# Side-chain replacements in an antibody Fv against a PadR-family protein

The target is the transcription regulator PadR N-terminal domain-containing protein: MNTDNAKSQMRKGMLEYCVLLLLSRQASYATDIIAQLKEAELIVVEGTLYPLLSRLKKDGLLSYQWQESTQGPPRKYYELTEDGRTALQELNSAWAQLTRTVDLLKQNQV

The starting antibody Fv, numbered sequentially along each chain, is: VH: QVQLVQSGAEVKKPGASVKVSCKASGYTFTNFIMHWVRQAPGQGLEWMGYIAIALNETKYNEKFKGKATMTSDTSASTAYMELSSLRSDDTAVYYCAREPYSESEALDYWGQGTTVTVSS VL: DIVMTQSPSTLSASVGDRVTITCKASQSISNQLAWYQQKPGKAPKLLISDASTLQSGVPSRFSGSGSGTEFTLTISSLQPDDFATYFCQQFKSLPYTFGQGTKLEIK

Computed backbone of the complex, before any changes:
Amino acid sequence: MNTDNAKSQMRKGMLEYCVLLLLSRQASYATDIIAQLKEAELIVVEGTLYPLLSRLKKDGLLSYQWQESTQGPPRKYYELTEDGRTALQELNSAWAQLTRTVDLLKQNQV
Amino acid sequence: QVQLVQSGAEVKKPGASVKVSCKASGYTFTNFIMHWVRQAPGQGLEWMGYIAIALNETKYNEKFKGKATMTSDTSASTAYMELSSLRSDDTAVYYCAREPYSESEALDYWGQGTTVTVSS
Amino acid sequence: DIVMTQSPSTLSASVGDRVTITCKASQSISNQLAWYQQKPGKAPKLLISDASTLQSGVPSRFSGSGSGTEFTLTISSLQPDDFATYFCQQFKSLPYTFGQGTKLEIK
Repeated sequence: MNTDNAKSQMRKGMLEYCVLLLLSRQASYATDIIAQLKEAELIVVEGTLYPLLSRLKKDGLLSYQWQESTQGPPRKYYELTEDGRTALQELNSAWAQLTRTVDLLKQNQV
Repeated sequence: QVQLVQSGAEVKKPGASVKVSCKASGYTFTNFIMHWVRQAPGQGLEWMGYIAIALNETKYNEKFKGKATMTSDTSASTAYMELSSLRSDDTAVYYCAREPYSESEALDYWGQGTTVTVSS
Repeated sequence: DIVMTQSPSTLSASVGDRVTITCKASQSISNQLAWYQQKPGKAPKLLISDASTLQSGVPSRFSGSGSGTEFTLTISSLQPDDFATYFCQQFKSLPYTFGQGTKLEIK
């Protein structure tokens, strides 16, 4: 197994969940999401984040409003929808169960 | 210069398949979503679906599920749409159109269109 | 599906006229609406995104306004090059849908 590939696949699954977590706390610009993920030690570039944000919006989990800017064109200001909050609750439960399963398996390692 | 160049016109019999290509140039292919839109003769525009290139994910208008299959070849910067089991009411012009991930979701550049004619 | 209804279906006007085309959505789409121009035998061309943002290279005589369910495309002084069919399109939710089109004919 190529461990770099395995790490990439794990991050892809977690990134969606992390984005929903951040937006549940406050609406944010994409650049703020990148900064907050960096503070949590998960470095993400715009080329990875923007496709995810677009997909989550198309799935109805996010919405955005254009915010006026004095220094350039309006920017998208993202927030969770009600469906997004529901999806987050389901992901919270799934993550808790996955964490328990992994912890049990680690405890049984020789 | 952003360009979307589609394959040439096709004349098909009912029951056949057709695969339309849309070759992109002048931008980073994987940074955009490719949409497909059709226009029947003398009619308006109808959204068929998209392929999100970077994610290799597709979404179809329910009307075209089972009819259309959207794929891409990133090494050739080309999107494809295959229409199966063609019927006369599939006669239309088919457009590819791109959407940027980071800005508006509007379709900012369009291919020239591919006319597909289905006749007996 | 969100139904987009344009009015009028056909509009005749003279060079220099102020022209208004209306687009109504069957439910709120916020400002997530685009306007396209299509000339005979050509692909559509994006004019306005997000209800009111003029695309680069589009003449300033074009403007868009509205939010929620009612939207307007205005051409302040009609030019011969503006003969075309105009479409609105919502991108609030899938499936994306277009208005039926407004054919602008110059007298």

All structures and binding outcomes described here come from computational prediction rather than measurement.

## Heavy CDR-H2 and CDR-H3

Round 1 tests heavy L55M+E103D. In the starting design, heavy L55 rests against target P51, and heavy E103 forms a backbone hydrogen bond with target K76. The pair is predicted to reduce affinity, so the starting design remains the incumbent, the best design so far. The variant cannot be placed reliably on the target, and the effects of the two replacements cannot be separated.

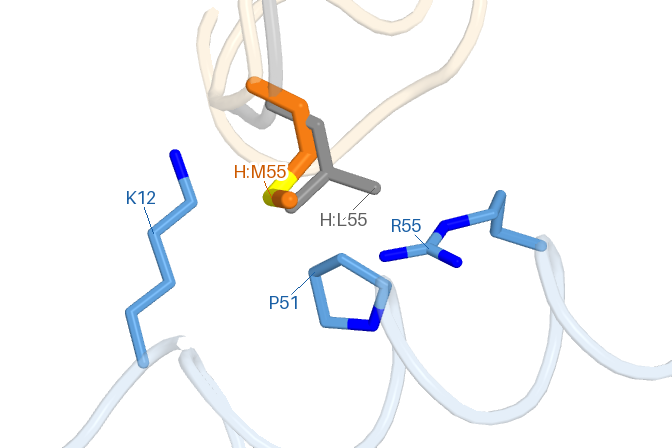
Heavy L55M, overlaid on the earlier design's pose, with the old side chain gray, the new one orange, and target K12, P51 and R55 blue. In every panel, a dashed line is a polar contact in that particular model; the text goes by what most predictions agree on, which may be fewer bonds.

Round 2 makes heavy E103H alone, at the residue bonded to target K76. According to the prediction, this binder should bind more avidly than the incumbent, and it takes over. Histidine keeps the same backbone hydrogen bond, so the contacts do not explain the gain.

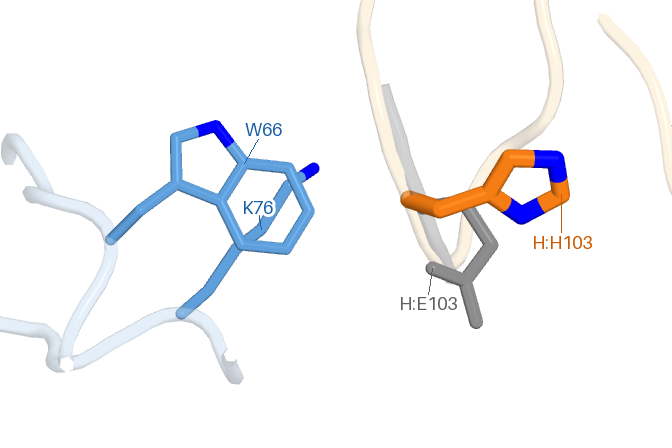
Heavy E103H beside target W66 and K76.

Round 3 introduces heavy E105W. The glutamate forms salt bridges with target K57 and K58, hydrogen-bonds to target Y64, and lies against both K57 and Y64. The computed change in binding is a large decrease. No dependable bound structure emerges, but a bulky, neutral indole is probably a poor substitute for a carboxylate that pairs with lysines.

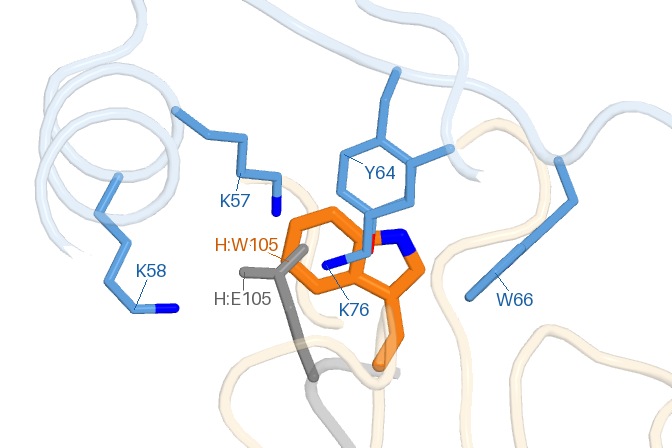
Heavy E105W, overlaid on the earlier pose, with target K57, K58, Y64, W66 and K76.

Round 4 combines heavy L55I+S104F. In the incumbent, heavy L55 touches target P51 and R55, while heavy S104 only grazes target W66. The variant is dropped, with far weaker predicted binding. Its position on the target is uncertain. Either the beta-branched isoleucine or the much larger phenylalanine could disturb the fit, and neither is tested alone.

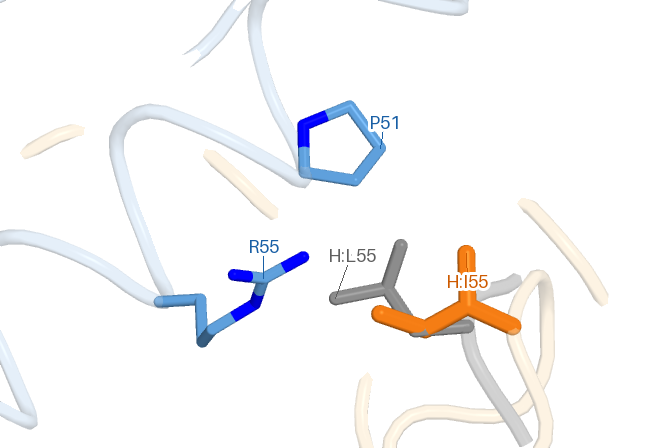
Heavy L55I, overlaid on the earlier pose, near target P51 and R55.

Consider next heavy Y101I, which in round 5 replaces a tyrosine lying across target Y50, P51 and S54. It leaves modelled binding about the same and is not adopted. Isoleucine loses target S54 but still covers Y50 and P51, suggesting that hydrophobic contact with this helical patch matters more than the ring or its hydroxyl.

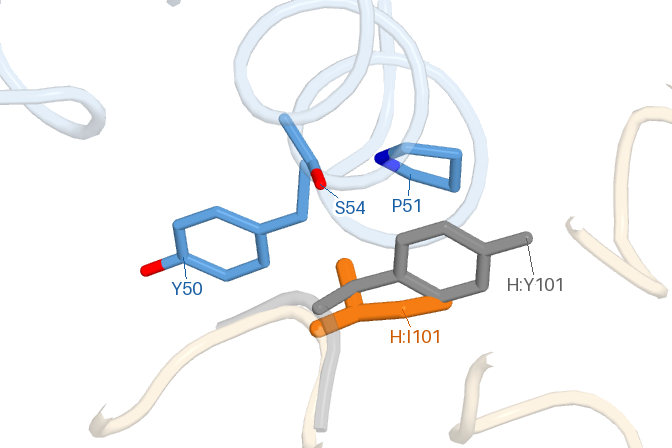
Heavy Y101I against target Y50, P51 and S54.

Round 6 tests heavy H103D, again at the backbone link to target K76. Compared with the incumbent, it is predicted to reduce affinity sharply. The hydrogen bond survives, leaving the loss unexplained by contacts. Since histidine outranks both glutamate and aspartate, this position appears to disfavor an acid despite the nearby lysine.

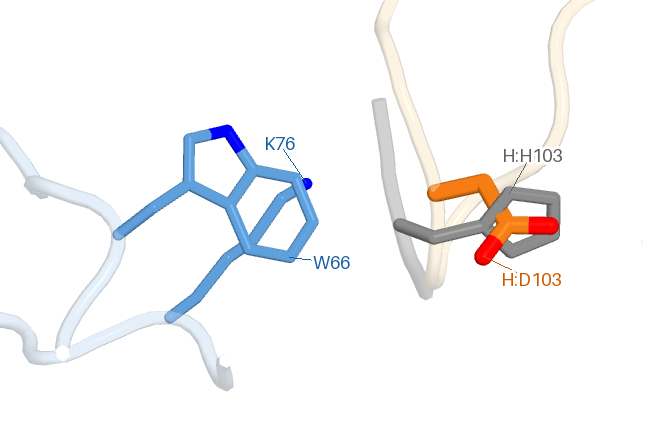
Heavy H103D beside target W66 and K76.

In round 7, heavy E99V replaces a glutamate that forms a salt bridge with target K58. The binder is expected to bind far less avidly than the incumbent. The modelled complex is too uncertain to interpret, but valine cannot pair with a lysine, and the missing charge is a likely cause.

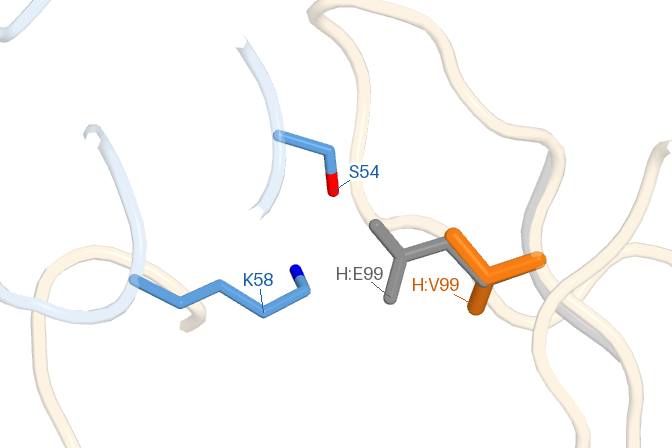
Heavy E99V, overlaid on the earlier pose, with target S54 and K58.

Round 8 makes heavy Y101W, enlarging the ring that meets target Y50, P51 and S54. The predicted change in binding is a decrease. Tryptophan touches target E46, G47 and Y50 and hydrogen-bonds to the E46 backbone, but leaves P51 and S54. Elsewhere, heavy E99 gains a hydrogen bond to target S54 and light Y96 settles against target K58, while heavy L55 and E105 lose their packing with target R55 and Y64, respectively. The new contacts apparently fail to repay those given up.

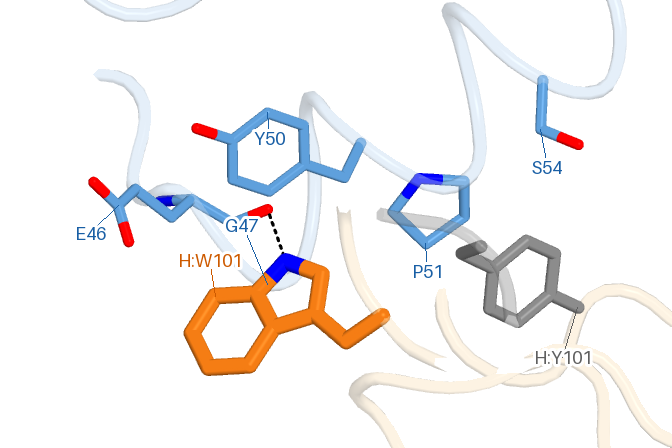
Heavy Y101W among target E46, G47, Y50, P51 and S54.

Round 9, heavy E105D, shortens the acid that engages target K57, K58 and Y64. The variant brings neither gain nor loss in predicted binding, and glutamate stays. Aspartate keeps the salt bridge to target K57 and the contacts with Y64, and pairs with target K76 in place of K58. Light D50 loses its hydrogen bond to target W66. Among these lysines, charge seems to count for more than exact reach.

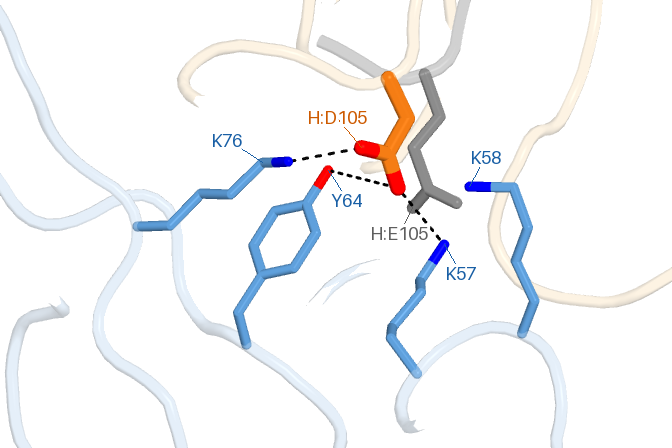
Heavy E105D with target K57, K58, Y64 and K76.

## The surroundings of target K58

Round 10 turns to heavy I33F in CDR-H1, where isoleucine leans on target K58. The replacement helps modelled binding and joins heavy E103H in the incumbent. Phenylalanine touches target S54 as well as K58, while heavy Y101 gives up its contact with S54. The flat ring plausibly spans these neighboring turns of the helix better than isoleucine does.

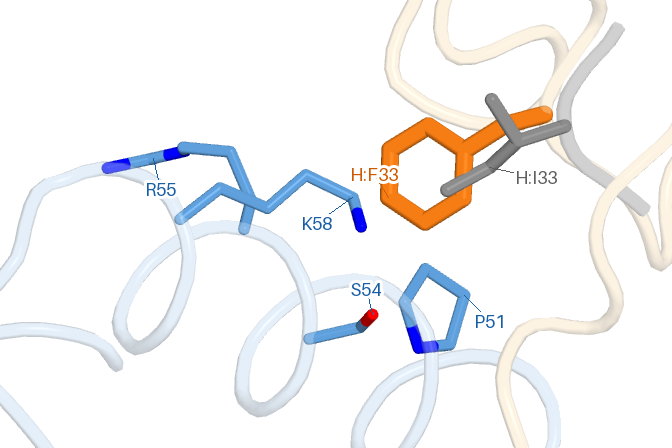
Heavy I33F facing target P51, S54, R55 and K58.

Round 11 applies heavy E105W to this new incumbent, whose glutamate still holds target K57, K58 and Y64. The replacement is predicted to reduce affinity greatly. As in round 3, no trustworthy arrangement is found, which supports the inference that the site needs an acid, cannot house an indole, or both.

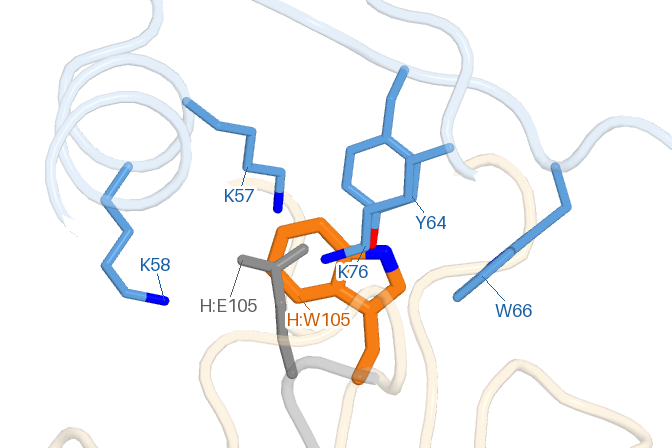
Heavy E105W, superimposed on the earlier pose, amid target K57, K58, Y64, W66 and K76.

In round 12, heavy Y50F removes the hydroxyl from a CDR-H2 ring that lies against target K58. By prediction, this binder should bind about as avidly as the incumbent, which stays in place. Phenylalanine preserves the contact, so the hydroxyl looks dispensable. Heavy F33 also reaches target P51, and heavy Y101 gains contact with target S54 and a backbone hydrogen bond to K76, without evident benefit.

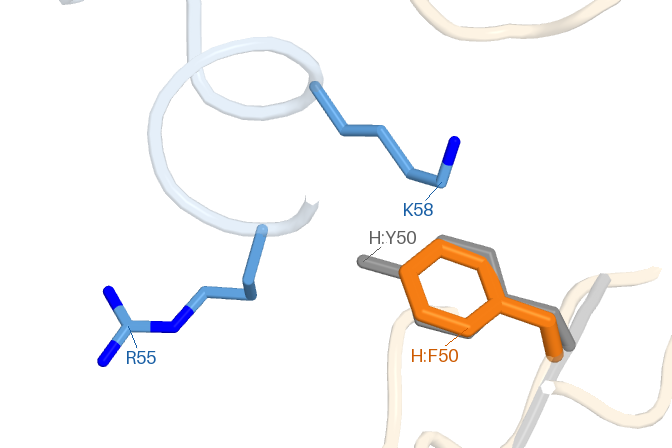
Heavy Y50F near target R55 and K58.

## The helical face from target E46 to K58

Round 13 pairs heavy Y101I+S102M. Both original residues touch target Y50, and the tyrosine also covers target P51. The computed effect on binding is a decrease. The new side chains keep those contacts, heavy F33 reaches target P51, and the backbone hydrogen bond to target K76 passes from heavy H103 to I101. The neutral result for heavy Y101I in round 5 casts suspicion on methionine or the combination, although the incumbent has since changed.

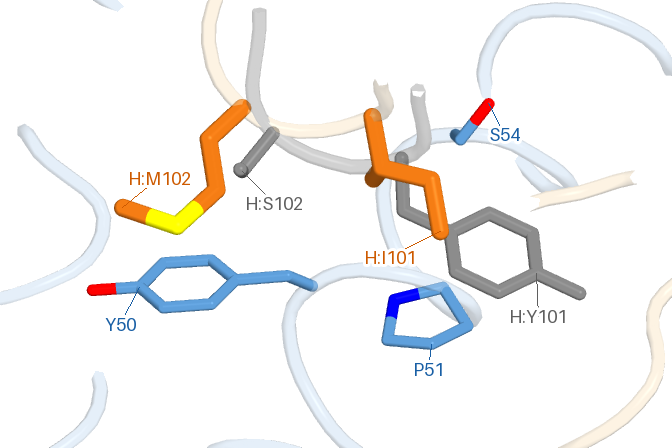
Heavy Y101I+S102M with target Y50, P51 and S54.

Round 14 pairs heavy A52L+S102K. The alanine has no lasting contact with the target, and the serine sits against target Y50. The variant is kept as the new incumbent, with stronger predicted binding. Heavy L52 meets target R55, which heavy L55 releases, while heavy K102 stays against target Y50 and adds a salt bridge to target E46. Heavy Y101 gains a backbone hydrogen bond to target S54. Both the added packing and the charge pair may contribute, but neither replacement is isolated.

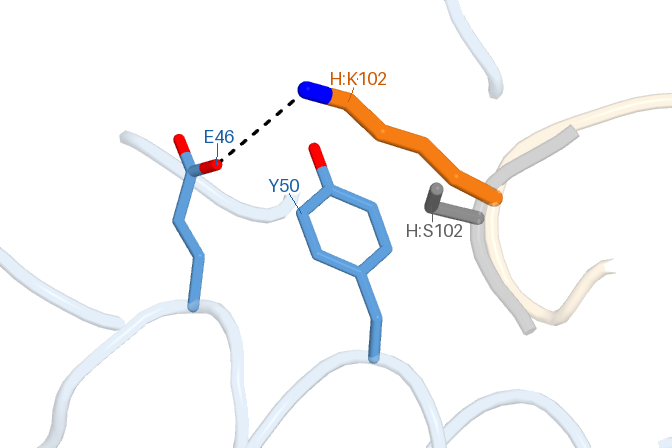
Heavy S102K beside target E46 and Y50.

Round 15 concerns heavy Y101S, at the tyrosine that now covers target Y50 and P51 and makes the backbone bond to S54. It hurts predicted binding and is set aside. Serine still touches target Y50 and P51, but the hydrogen bond disappears and heavy L55 parts from P51. A small polar residue probably buries too little of the patch that tyrosine or isoleucine can cover.

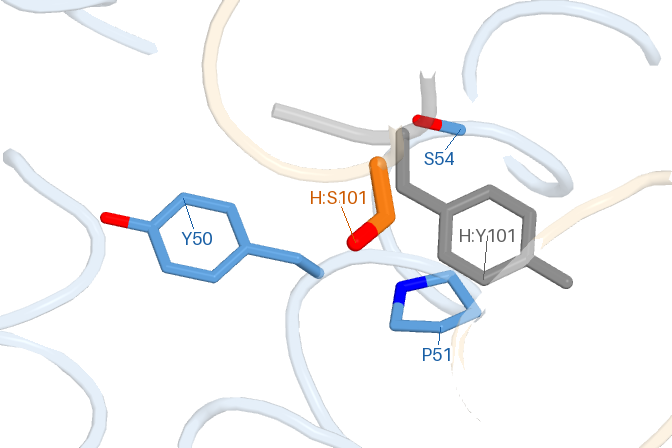
Heavy Y101S against target Y50, P51 and S54.

Round 16 makes heavy F33W, enlarging the ring on target S54 and K58. Compared with the incumbent, it is predicted to reduce affinity severely. Tryptophan keeps both contacts and adds target R55, but heavy A54 and L55 lose target P51, and heavy Y101 loses its bond to target S54. The indole may be large enough to push the neighboring loops off the helix.

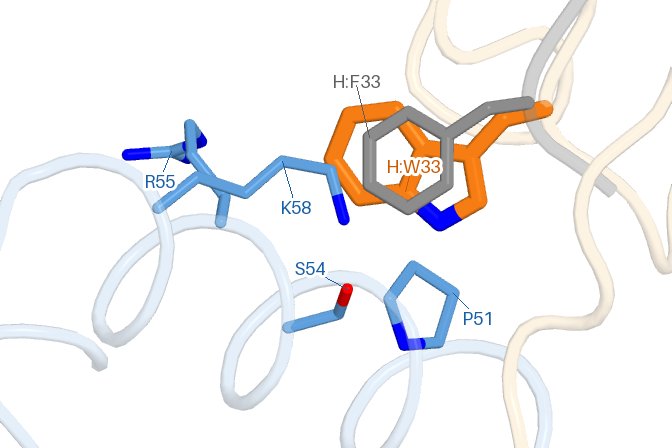
Heavy F33W facing target P51, S54, R55 and K58.

## The interface as a whole

The best design overall comes from round 14 and carries heavy I33F+A52L+S102K+E103H. It is predicted to bind far better than the starting design, and its modelled interface is moderately confident.

Its sequence is: VH: QVQLVQSGAEVKKPGASVKVSCKASGYTFTNFFMHWVRQAPGQGLEWMGYILIALNETKYNEKFKGKATMTSDTSASTAYMELSSLRSDDTAVYYCAREPYKHSEALDYWGQGTTVTVSS VL: DIVMTQSPSTLSASVGDRVTITCKASQSISNQLAWYQQKPGKAPKLLISDASTLQSGVPSRFSGSGSGTEFTLTISSLQPDDFATYFCQQFKSLPYTFGQGTKLEIK

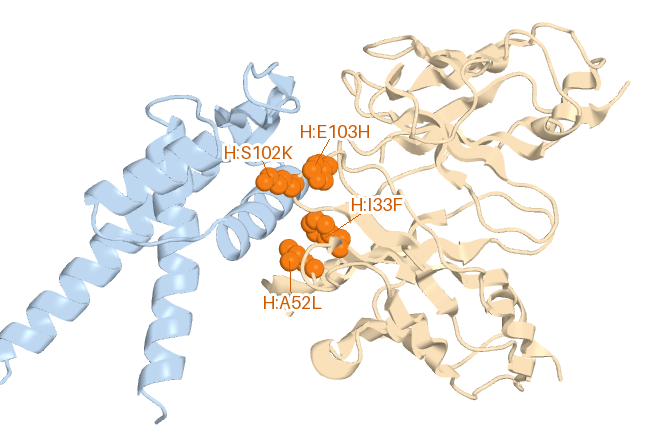
The whole final complex, with the target pale blue, the binder pale orange, and the side chains that differ from the start as orange spheres.

The predictions favor a binder organized around target K57 and K58. These lysines call for acids at heavy 99 and 105, with either glutamate or aspartate serving at 105. Heavy Y50, for which phenylalanine can stand in, rests on target K58. Light Q32, F91, L94 and Y96 complete the surroundings of the two lysines, though their importance is untested, as is that of the salt bridges from heavy E57 to target K12 and R55.

Along the target helix, the predictions favor hydrophobic side chains of fitting size: phenylalanine at heavy 33 and tyrosine at heavy 101, where isoleucine is tolerated as a single replacement. Leucine at heavy 52 and lysine at heavy 102 are favored as a pair, reaching target R55 and E46. Histidine is the best residue tried at heavy 103.

They argue against tryptophan at heavy 33, 101 or 105, valine at heavy 99, serine at heavy 101, and an acid at heavy 103. Heavy L55M+E103D, L55I+S104F and Y101I+S102M are disfavored as combinations. On this surface, added bulk appears useful only while the binder keeps its hold on target P51 and the lysines.